# Side-chain swaps in a minibinder against an EF-hand domain-containing protein

The target was an EF-hand domain-containing protein from Boreoeutheria, possibly a single domain of it.

Target sequence: MDHSNIVSMFEMMDTSNKGTISFVQYREGLKTLGLLNEDEVLKDDGHAITLEKFRAEVCIRPASPQAFARKF

Starting binder: MSEEEIDELIKELRKAVKSVEDELAEIMAEGRGKIDPKRLRKIRKALNSLVRQIFELWKQSSSPEQKEELLKIVFRVYAMIKFIEQLLAEIAAQ

Backbone model:
């Protein structure tokens, strides 16, 4: 995925321009992108999610065939 | 741009996104062994163009409702881009 697109996506979620998004935004974002398996539980360590964390996870995670099949 | 003009463009974006989703679904229905990577690259190019259009409208909108709508649309588009990138990588590894 294009790095500038990932930055734009983060900016659209970070409406207060804090440089972070909430764990809920992060989890729902990954789920919507098809990068979170349906039975996968992300651990919330209490820290807000930085752009660096979000970008790394979006780049590393494979698209879930099950989640994608449901969308199409 | 007025809120009404942005609403009309969002409507057109939704149609364009649905058209691309339908084309991708047709490609997948033909079977992974029959997938032409040129078709996938063409769809990816169209999706990247849609991302830019969505982001431009998002910047111009002052409506929280419009911004939320655009965010939902752009995530659908990114999901397709990520999936296509993974397919192209798998094909190239064969």
């Amino acid at each position: 995925m294009d790095h500038s697109n990932i930055v734009s996506m983060f900016e659209m979620m970070d409406t207060s321009n804090k440089g972070t998004i909430s764990f809920v935004q992060y989890r729902e974002g990954l789920k919507t992108l098809g990068l979170l398996n349906e039975d996968e539980v992300l651990k919330d360590d209490g820290h807000a999610i930085t752009l660096e964390k979000f970008r790394a996870e979006v780049c590393i995670r494979p698209a879930s065939p099950q989640a994608f099949a449901r969308k199409f | 741009m007025s809120e009404e003009e942005i609403d009309e463009l969002i409507k057109e974006l939704r149609k364009a996104v649905k058209s691309v989703e339908d084309e991708l679904a047709e490609i997948m229905a033909e079977g992974r062994g029959k997938i032409d990577p040129k078709r996938l690259r063409k769809i990816r190019k169209a999706l990247n163009s849609l991302v830019r259009q969505i982001f431009e409208l998002w910047k111009q909108s002052s409506s929280p409702e419009q911004k939320e709508e655009l965010l939902k649309i752009v995530f659908r588009v990114y999901a397709m881009i990520k999936f296509i990138e993974q397919l192209l990588a798998e094909i190239a590894a064969q």

All structures and binding changes here came from a model's prediction of each variant's interface, not from measurement.

## Trial 1: p.Arg76Val

The swap p.Arg76Val left predicted binding essentially unchanged. Arg76, on the binder's third helix, only grazed target Lys71, and valine did the same, so the long, charged side chain seemed to contribute little in this setting. The starting design remained the parent, the best design so far and the basis for the next trial.

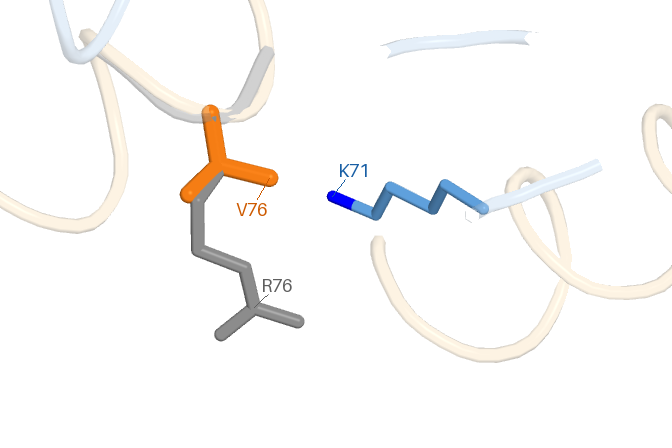
The p.Arg76Val swap beside target Lys71, with the old side chain in gray, the new one in orange and the target in blue. Throughout, dashed lines are the polar contacts of just the one model drawn; a bond that most other predictions lack is treated as absent in the text.

## Trial 2: p.Ala79Asp

With p.Ala79Asp, the modelled interface deteriorated sharply. Ala79, on helix 3, had rested against target Leu33, whereas the variant could not be placed reliably on the target. A carboxylate is costly to strip of water, and a leucine offers nothing in return, which probably explained the loss. The swap was dropped.

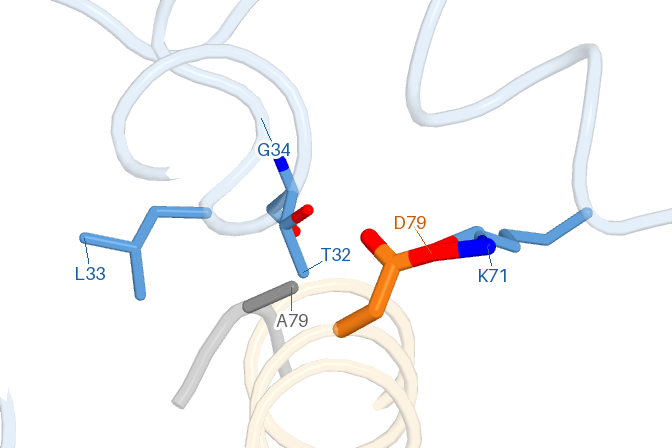
The p.Ala79Asp swap with target Thr32, Leu33, Gly34 and Lys71.

## Trial 3: p.Leu70Tyr/p.Ala79Tyr/p.Phe83Glu

The helix 3 combination p.Leu70Tyr/p.Ala79Tyr/p.Phe83Glu was predicted to bind worse and was not kept. In the parent, Leu70 brushed target Met12, Ala79 met target Leu33, and Phe83 lay against target Phe68. The variant's contacts were too uncertain to read. Crowding at 79 or a charge beside the target's aromatic ring could have been responsible, but the three swaps could not be separated.

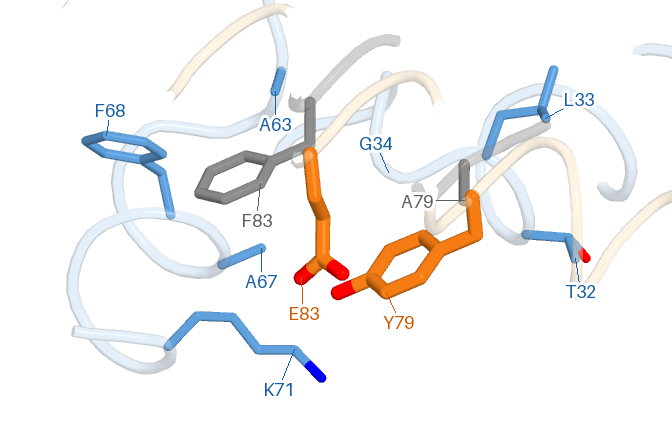
The p.Ala79Tyr/p.Phe83Glu swaps amid target residues including Leu33, Ala63 and Phe68.

## Trial 4: p.Lys82Arg

The predicted effect of p.Lys82Arg was negative. From helix 3, Lys82 had leaned on target Leu35 and hydrogen-bonded to the target backbone at Val58, Cys59 and Arg61. Arginine preserved the charge but gave no dependable binding geometry. Its broad, flat guanidinium group may have fitted poorly where a compact amino group had sat. Lysine stayed.

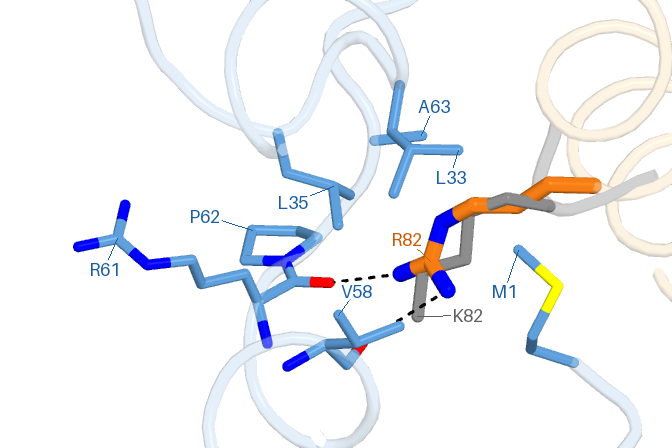
The p.Lys82Arg swap near target Leu35, Val58 and Arg61.

## Trial 5: p.Phe75Arg

The binder carrying p.Phe75Arg was predicted to bind worse. Phe75, on helix 3, had covered a largely nonpolar patch formed by target Met9, Met13, Gly29, Thr32 and Leu33. With arginine, the model found no convincing placement, plausibly because a charge had replaced the hydrocarbon that suited this patch. The parent was retained.

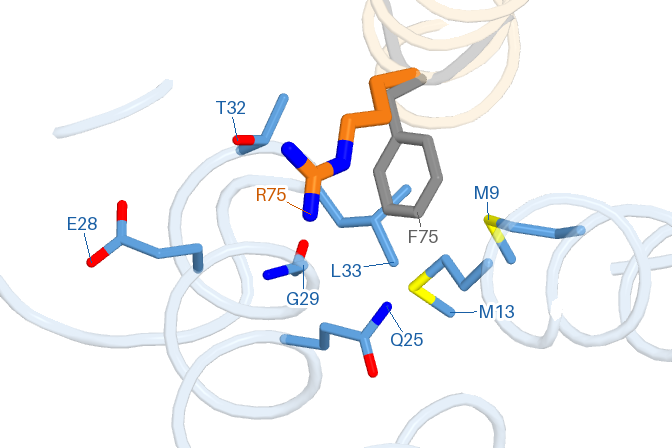
The p.Phe75Arg variant laid onto the parent's pose, with target Met9, Met13, Gly29, Thr32 and Leu33.

## Trial 6: p.Glu85Tyr

Introducing p.Glu85Tyr made no appreciable difference to the modelled interface. Glu85, on helix 3, had formed a hydrogen bond to the backbone of target Met1, a residue that tyrosine merely skimmed. That bond was apparently worth little, as is common where water competes for polar groups. The swap was not carried forward.

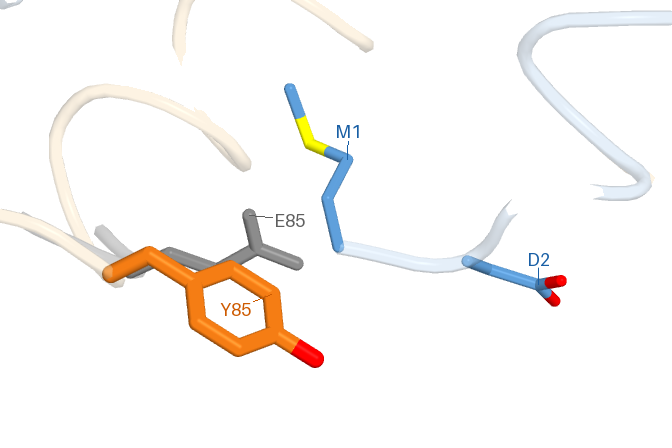
The p.Glu85Tyr swap beside target Met1 and Asp2.

## Trial 7: p.Phe83Arg

The modelled interface deteriorated with p.Phe83Arg, and the parent stood. The binder's Phe83 had packed against target Phe68, but no trustworthy arrangement emerged for the arginine variant. Together with the glutamate in trial 3, which came with other swaps, this suggested that charge was unwelcome here. It did not establish that a ring was required.

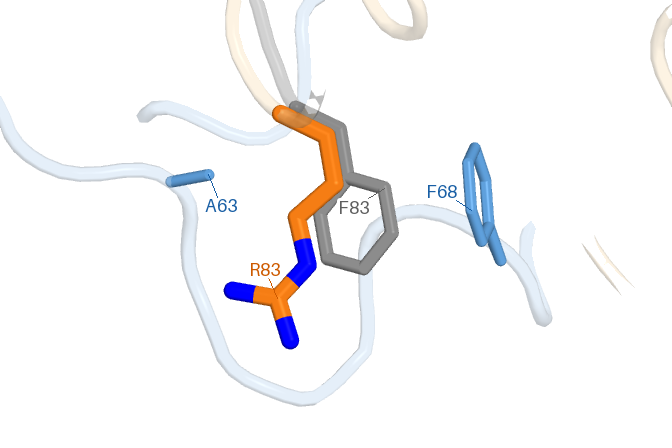
The p.Phe83Arg swap with target Ala63 and Phe68.

## Trial 8: p.Asn48Lys

For p.Asn48Lys, the predicted effect was neutral. Asn48, on helix 2, had hydrogen-bonded to target Asn5, while lysine found no lasting partner on the target. Like the bond at binder position 85, this one appeared dispensable. The parent kept its asparagine.

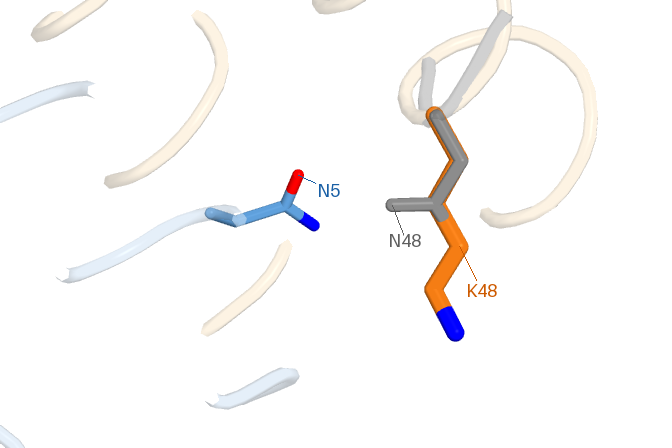
The p.Asn48Lys swap near target Asn5.

## Trial 9: p.Leu24Phe/p.Leu71Phe/p.Gln86Leu

Together, p.Leu24Phe/p.Leu71Phe/p.Gln86Leu had a negative predicted effect and were discarded. Leu24, on helix 1, had contacted target Phe72. On helix 3, Leu71 had sat against target Met12 and Met13, and Gln86 against target Pro62 and Ala63, with a hydrogen bond to the latter's backbone. The variant's position was unresolved. Bulkier rings or the loss of the glutamine amide might have mattered, but no single swap could be blamed.

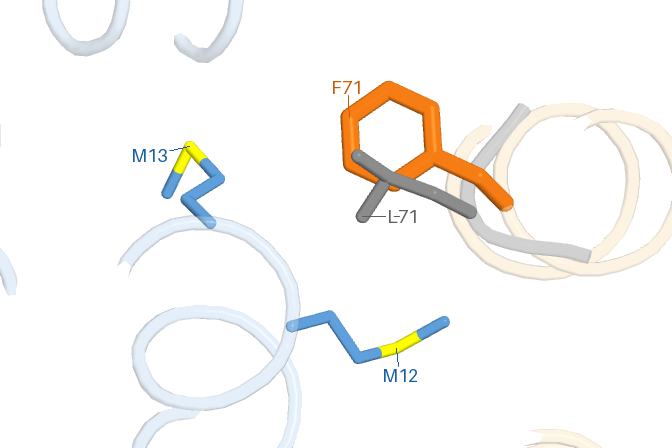
The p.Leu71Phe swap beside target Met12 and Met13.

## Trial 10: p.Glu21Lys/p.Leu71Met/p.Phe75Asn

The variant p.Glu21Lys/p.Leu71Met/p.Phe75Asn was predicted to bind far worse. In the parent, Glu21 on helix 1 made only glancing contact with target Phe72, while Leu71 and Phe75 covered the target's methionine-rich surface. No reliable complex was obtained for the variant. A polar residue at 75 was a reasonable suspect given trial 5, although the other swaps may have contributed. None was kept.

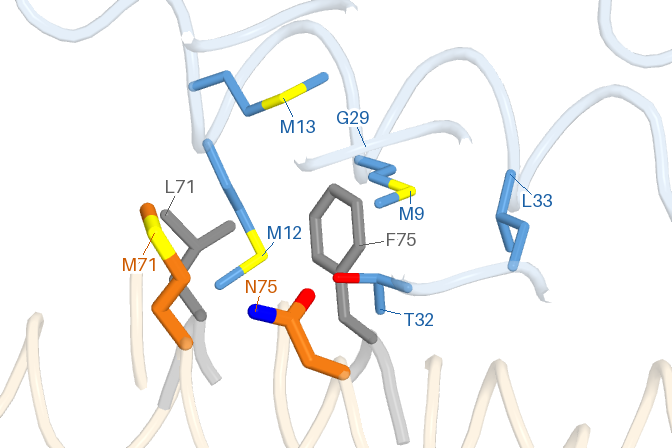
The p.Leu71Met/p.Phe75Asn swaps with target Met9, Met12, Met13 and Leu33.

## Trial 11: p.Glu21Asn

With p.Glu21Asn, the modelled interface improved greatly. Where Glu21 had hardly reached target Phe72, asparagine hydrogen-bonded to the backbone of target Phe68. Its amide can donate a hydrogen to a carbonyl, which a charged glutamate cannot.

Other contacts shifted too. Target Phe72 left binder Leu24 for binder Val17 and Ile73, and binder Arg76 gained a hydrogen bond to the backbone of target Ala67. The benefit may therefore have come from reseating the target's C-terminal stretch against helices 1 and 3. This variant became the parent.

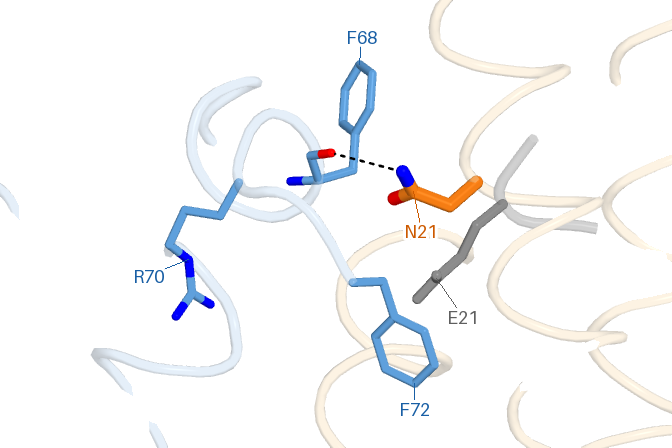
The p.Glu21Asn swap with target Phe68, Arg70 and Phe72.

## Trial 12: p.Tyr78Arg

The predicted effect of p.Tyr78Arg was strongly negative. Tyr78, on helix 3, had lain against target Met1, Asn5 and Met9 and hydrogen-bonded to the backbone of that asparagine. The arginine variant could not be positioned with any certainty. A long, charged side chain probably suited the neighbouring methionines poorly, and the swap was rejected.

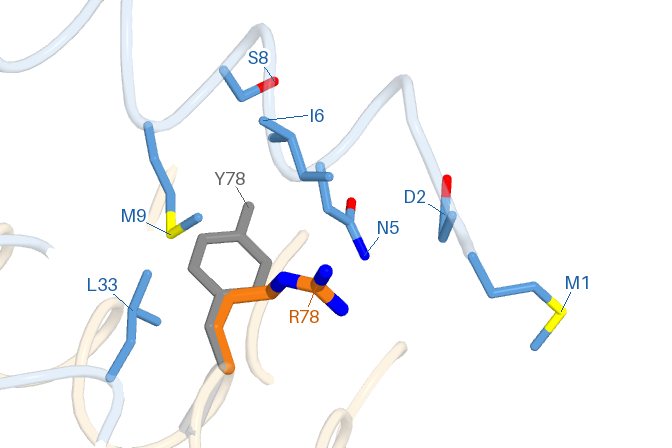
The p.Tyr78Arg swap among target residues including Met1, Asn5 and Met9.

## Trial 13: p.Tyr78Asn

At the same position, p.Tyr78Asn was predicted to bind far better. Asn78 still touched target Met1 and Met9, and it hydrogen-bonded to target Asn5 in place of tyrosine's backbone bond. On binder helix 2, Asn48 regained its bond to target Asn5, Val51 met that same residue, and Trp58 reached target Glu11. Meanwhile, binder Lys82 lost contact with target Met1, and binder Phe83 with target Ala63 and Ser64.

A smaller, neutral side chain may have let the target's N-terminal helix settle closer to helix 2. The swap joined Asn21 in the new parent.

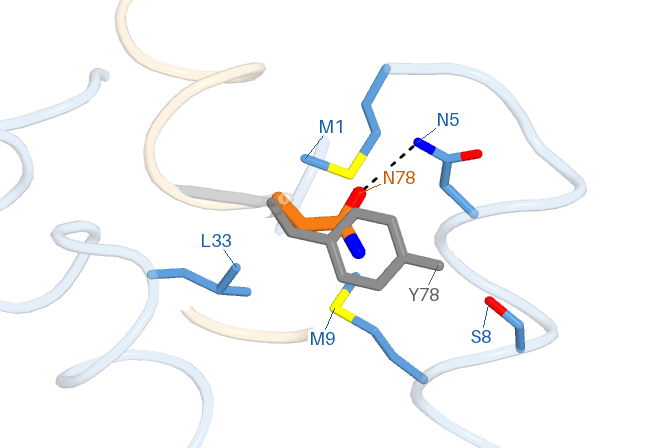
The p.Tyr78Asn swap with target Met1, Asn5, Ser8, Met9 and Leu33.

## Trial 14: p.Ala29Arg/p.Phe75Leu/p.Phe83Ala

The combination p.Ala29Arg/p.Phe75Leu/p.Phe83Ala had a positive predicted effect, and all three swaps passed into the parent. Position 29, on helix 1, had no persistent target contact before or after. Leu75 held on to target Met9, Gly29, Thr32 and Leu33 but gave up the ring's contacts with target Met13 and Phe54. Ala83 still met target Phe68.

Elsewhere, binder Arg14 gained packing with target Phe72, binder Arg76 with target Thr32, and binder Asn21 bonded to the backbone of target Arg70. Smaller nonpolar residues perhaps allowed a closer fit, although no swap could be credited individually.

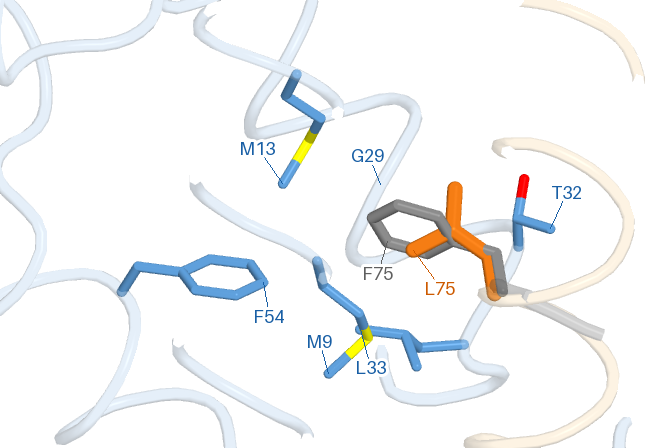
The p.Phe75Leu swap with target Met9, Met13, Gly29, Thr32, Leu33 and Phe54.

## Trial 15: p.Lys82Ile

Predicted binding held level with p.Lys82Ile. Isoleucine lost lysine's hydrogen bonds to the backbone of target Val58, Cys59 and Arg61, but kept target Leu35 and added target Met1 and Leu33. Binder Ile81 also reached target Met1. The extra nonpolar packing seemed to offset the missing bonds, so a positive charge was not essential here. The parent was unchanged.

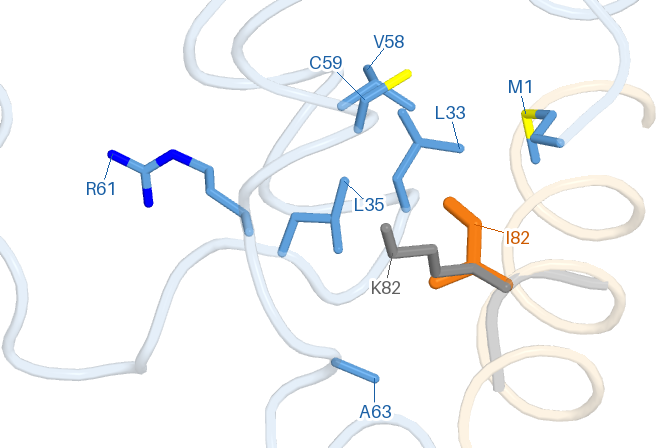
The p.Lys82Ile swap near target Met1, Leu33, Leu35, Val58, Cys59 and Arg61.

## Trial 16: p.Trp58His

The modelled interface fared about the same with p.Trp58His. Trp58, on helix 2, had spanned target Glu11 and Met12, whereas histidine touched only the methionine. The smaller ring apparently sufficed, and the glutamate contact seemed to add little. Tryptophan remained in the parent.

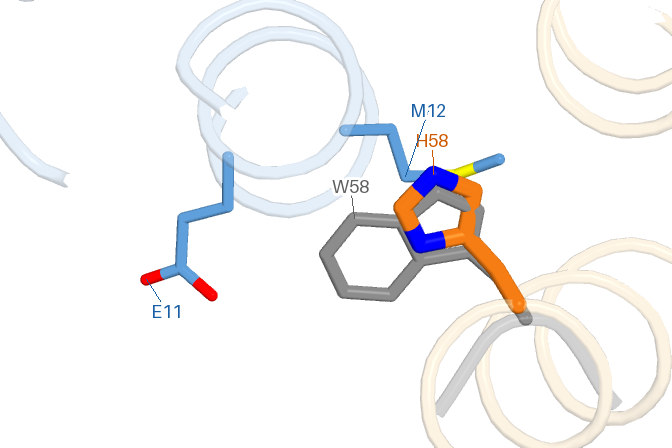
The p.Trp58His swap beside target Glu11 and Met12.

## Trial 17: p.Val51Asn/p.Arg76Glu/p.Lys82Gln

Under p.Val51Asn/p.Arg76Glu/p.Lys82Gln, the modelled interface deteriorated severely, and the set was dropped. Asn51 touched target Asn5, as valine had. Arg76 had by now been packing against target Thr32, Arg70 and Phe72 and bonding to the backbone of target Lys71. Glutamate only brushed Thr32, even though it removed the close pairing of like charges with target Arg70.

Gln82 met target Met1 but lost lysine's packing and backbone bonds. Binder Val17 and Asn21 also let go of target Phe72, and Asn21 lost its bond to target Arg70. A looser hold on the target's tail was a likely cause, but the share of each swap was unknown.

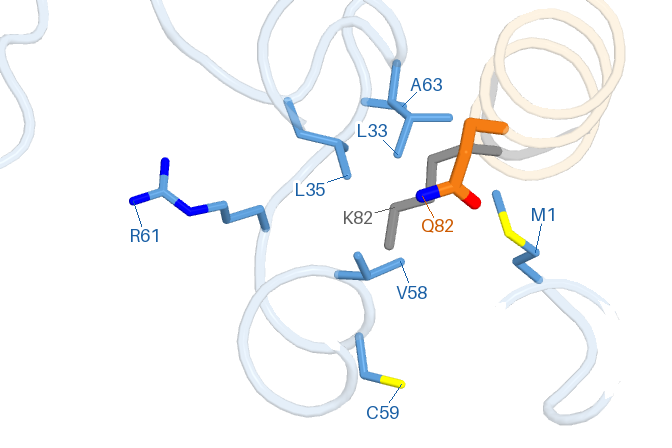
The p.Lys82Gln swap with target Met1, Leu35, Val58, Cys59 and Arg61.

## Trial 18: p.Leu87Phe

The p.Leu87Phe variant was predicted to bind about as well as the parent. Leu87, on helix 3, had rested on target Phe68, which the new ring scarcely touched. Binder Leu24 picked up target Phe68 and binder Lys18 reached target Phe72, possibly making up the difference. The swap was not adopted.

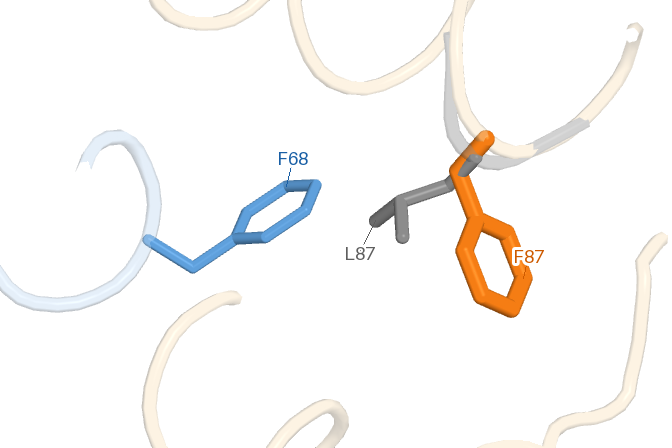
The p.Leu87Phe swap beside target Phe68.

## The resulting design

The best design was that of trial 14, which carried p.Glu21Asn/p.Ala29Arg/p.Phe75Leu/p.Tyr78Asn/p.Phe83Ala. It was predicted to bind far better than the starting binder, and its interface was modelled with confidence.

Final binder: MSEEEIDELIKELRKAVKSVNDELAEIMREGRGKIDPKRLRKIRKALNSLVRQIFELWKQSSSPEQKEELLKIVLRVNAMIKAIEQLLAEIAAQ

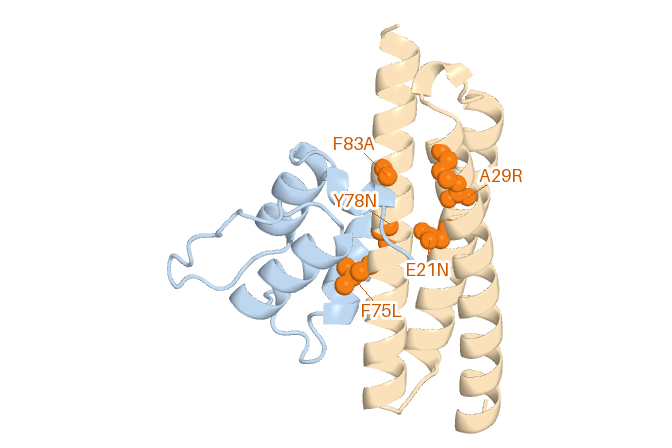
The whole final complex, with the target in pale blue, the binder in pale orange and side chains that differ from the start as orange spheres.

## What this target wanted from a binder

The predictions favored a nonpolar core, with binder Phe55, Trp58, Leu71 and Val74 around target Met12, and binder Leu75 and Ala79 over target Leu33. Large rings were not essential: leucine at 75 and alanine at 83, the latter facing target Phe68, served within a combined swap, and histidine was tolerated at 58.

The largest predicted gains came from short, neutral amides. Binder Asn78 paired with target Asn5, while binder Asn21 bonded to the backbone of the target's tail, which binder Arg14, Val17, Ile73 and Arg76 also held. Arg76 had seemed dispensable before it acquired those contacts, so its early tolerance was no guarantee in later parents. At binder position 82, either lysine's backbone bonds or isoleucine's packing sufficed, and positions 48, 85 and 87 each accepted the one alternative tried.

The predictions disfavored charge against the target's nonpolar surfaces, namely arginine at binder positions 75, 78 or 83 and aspartate at 79, and they also disfavored arginine at 82. Overall, they favored compact nonpolar side chains in the core, with small amides placed where the target offered a hydrogen bond.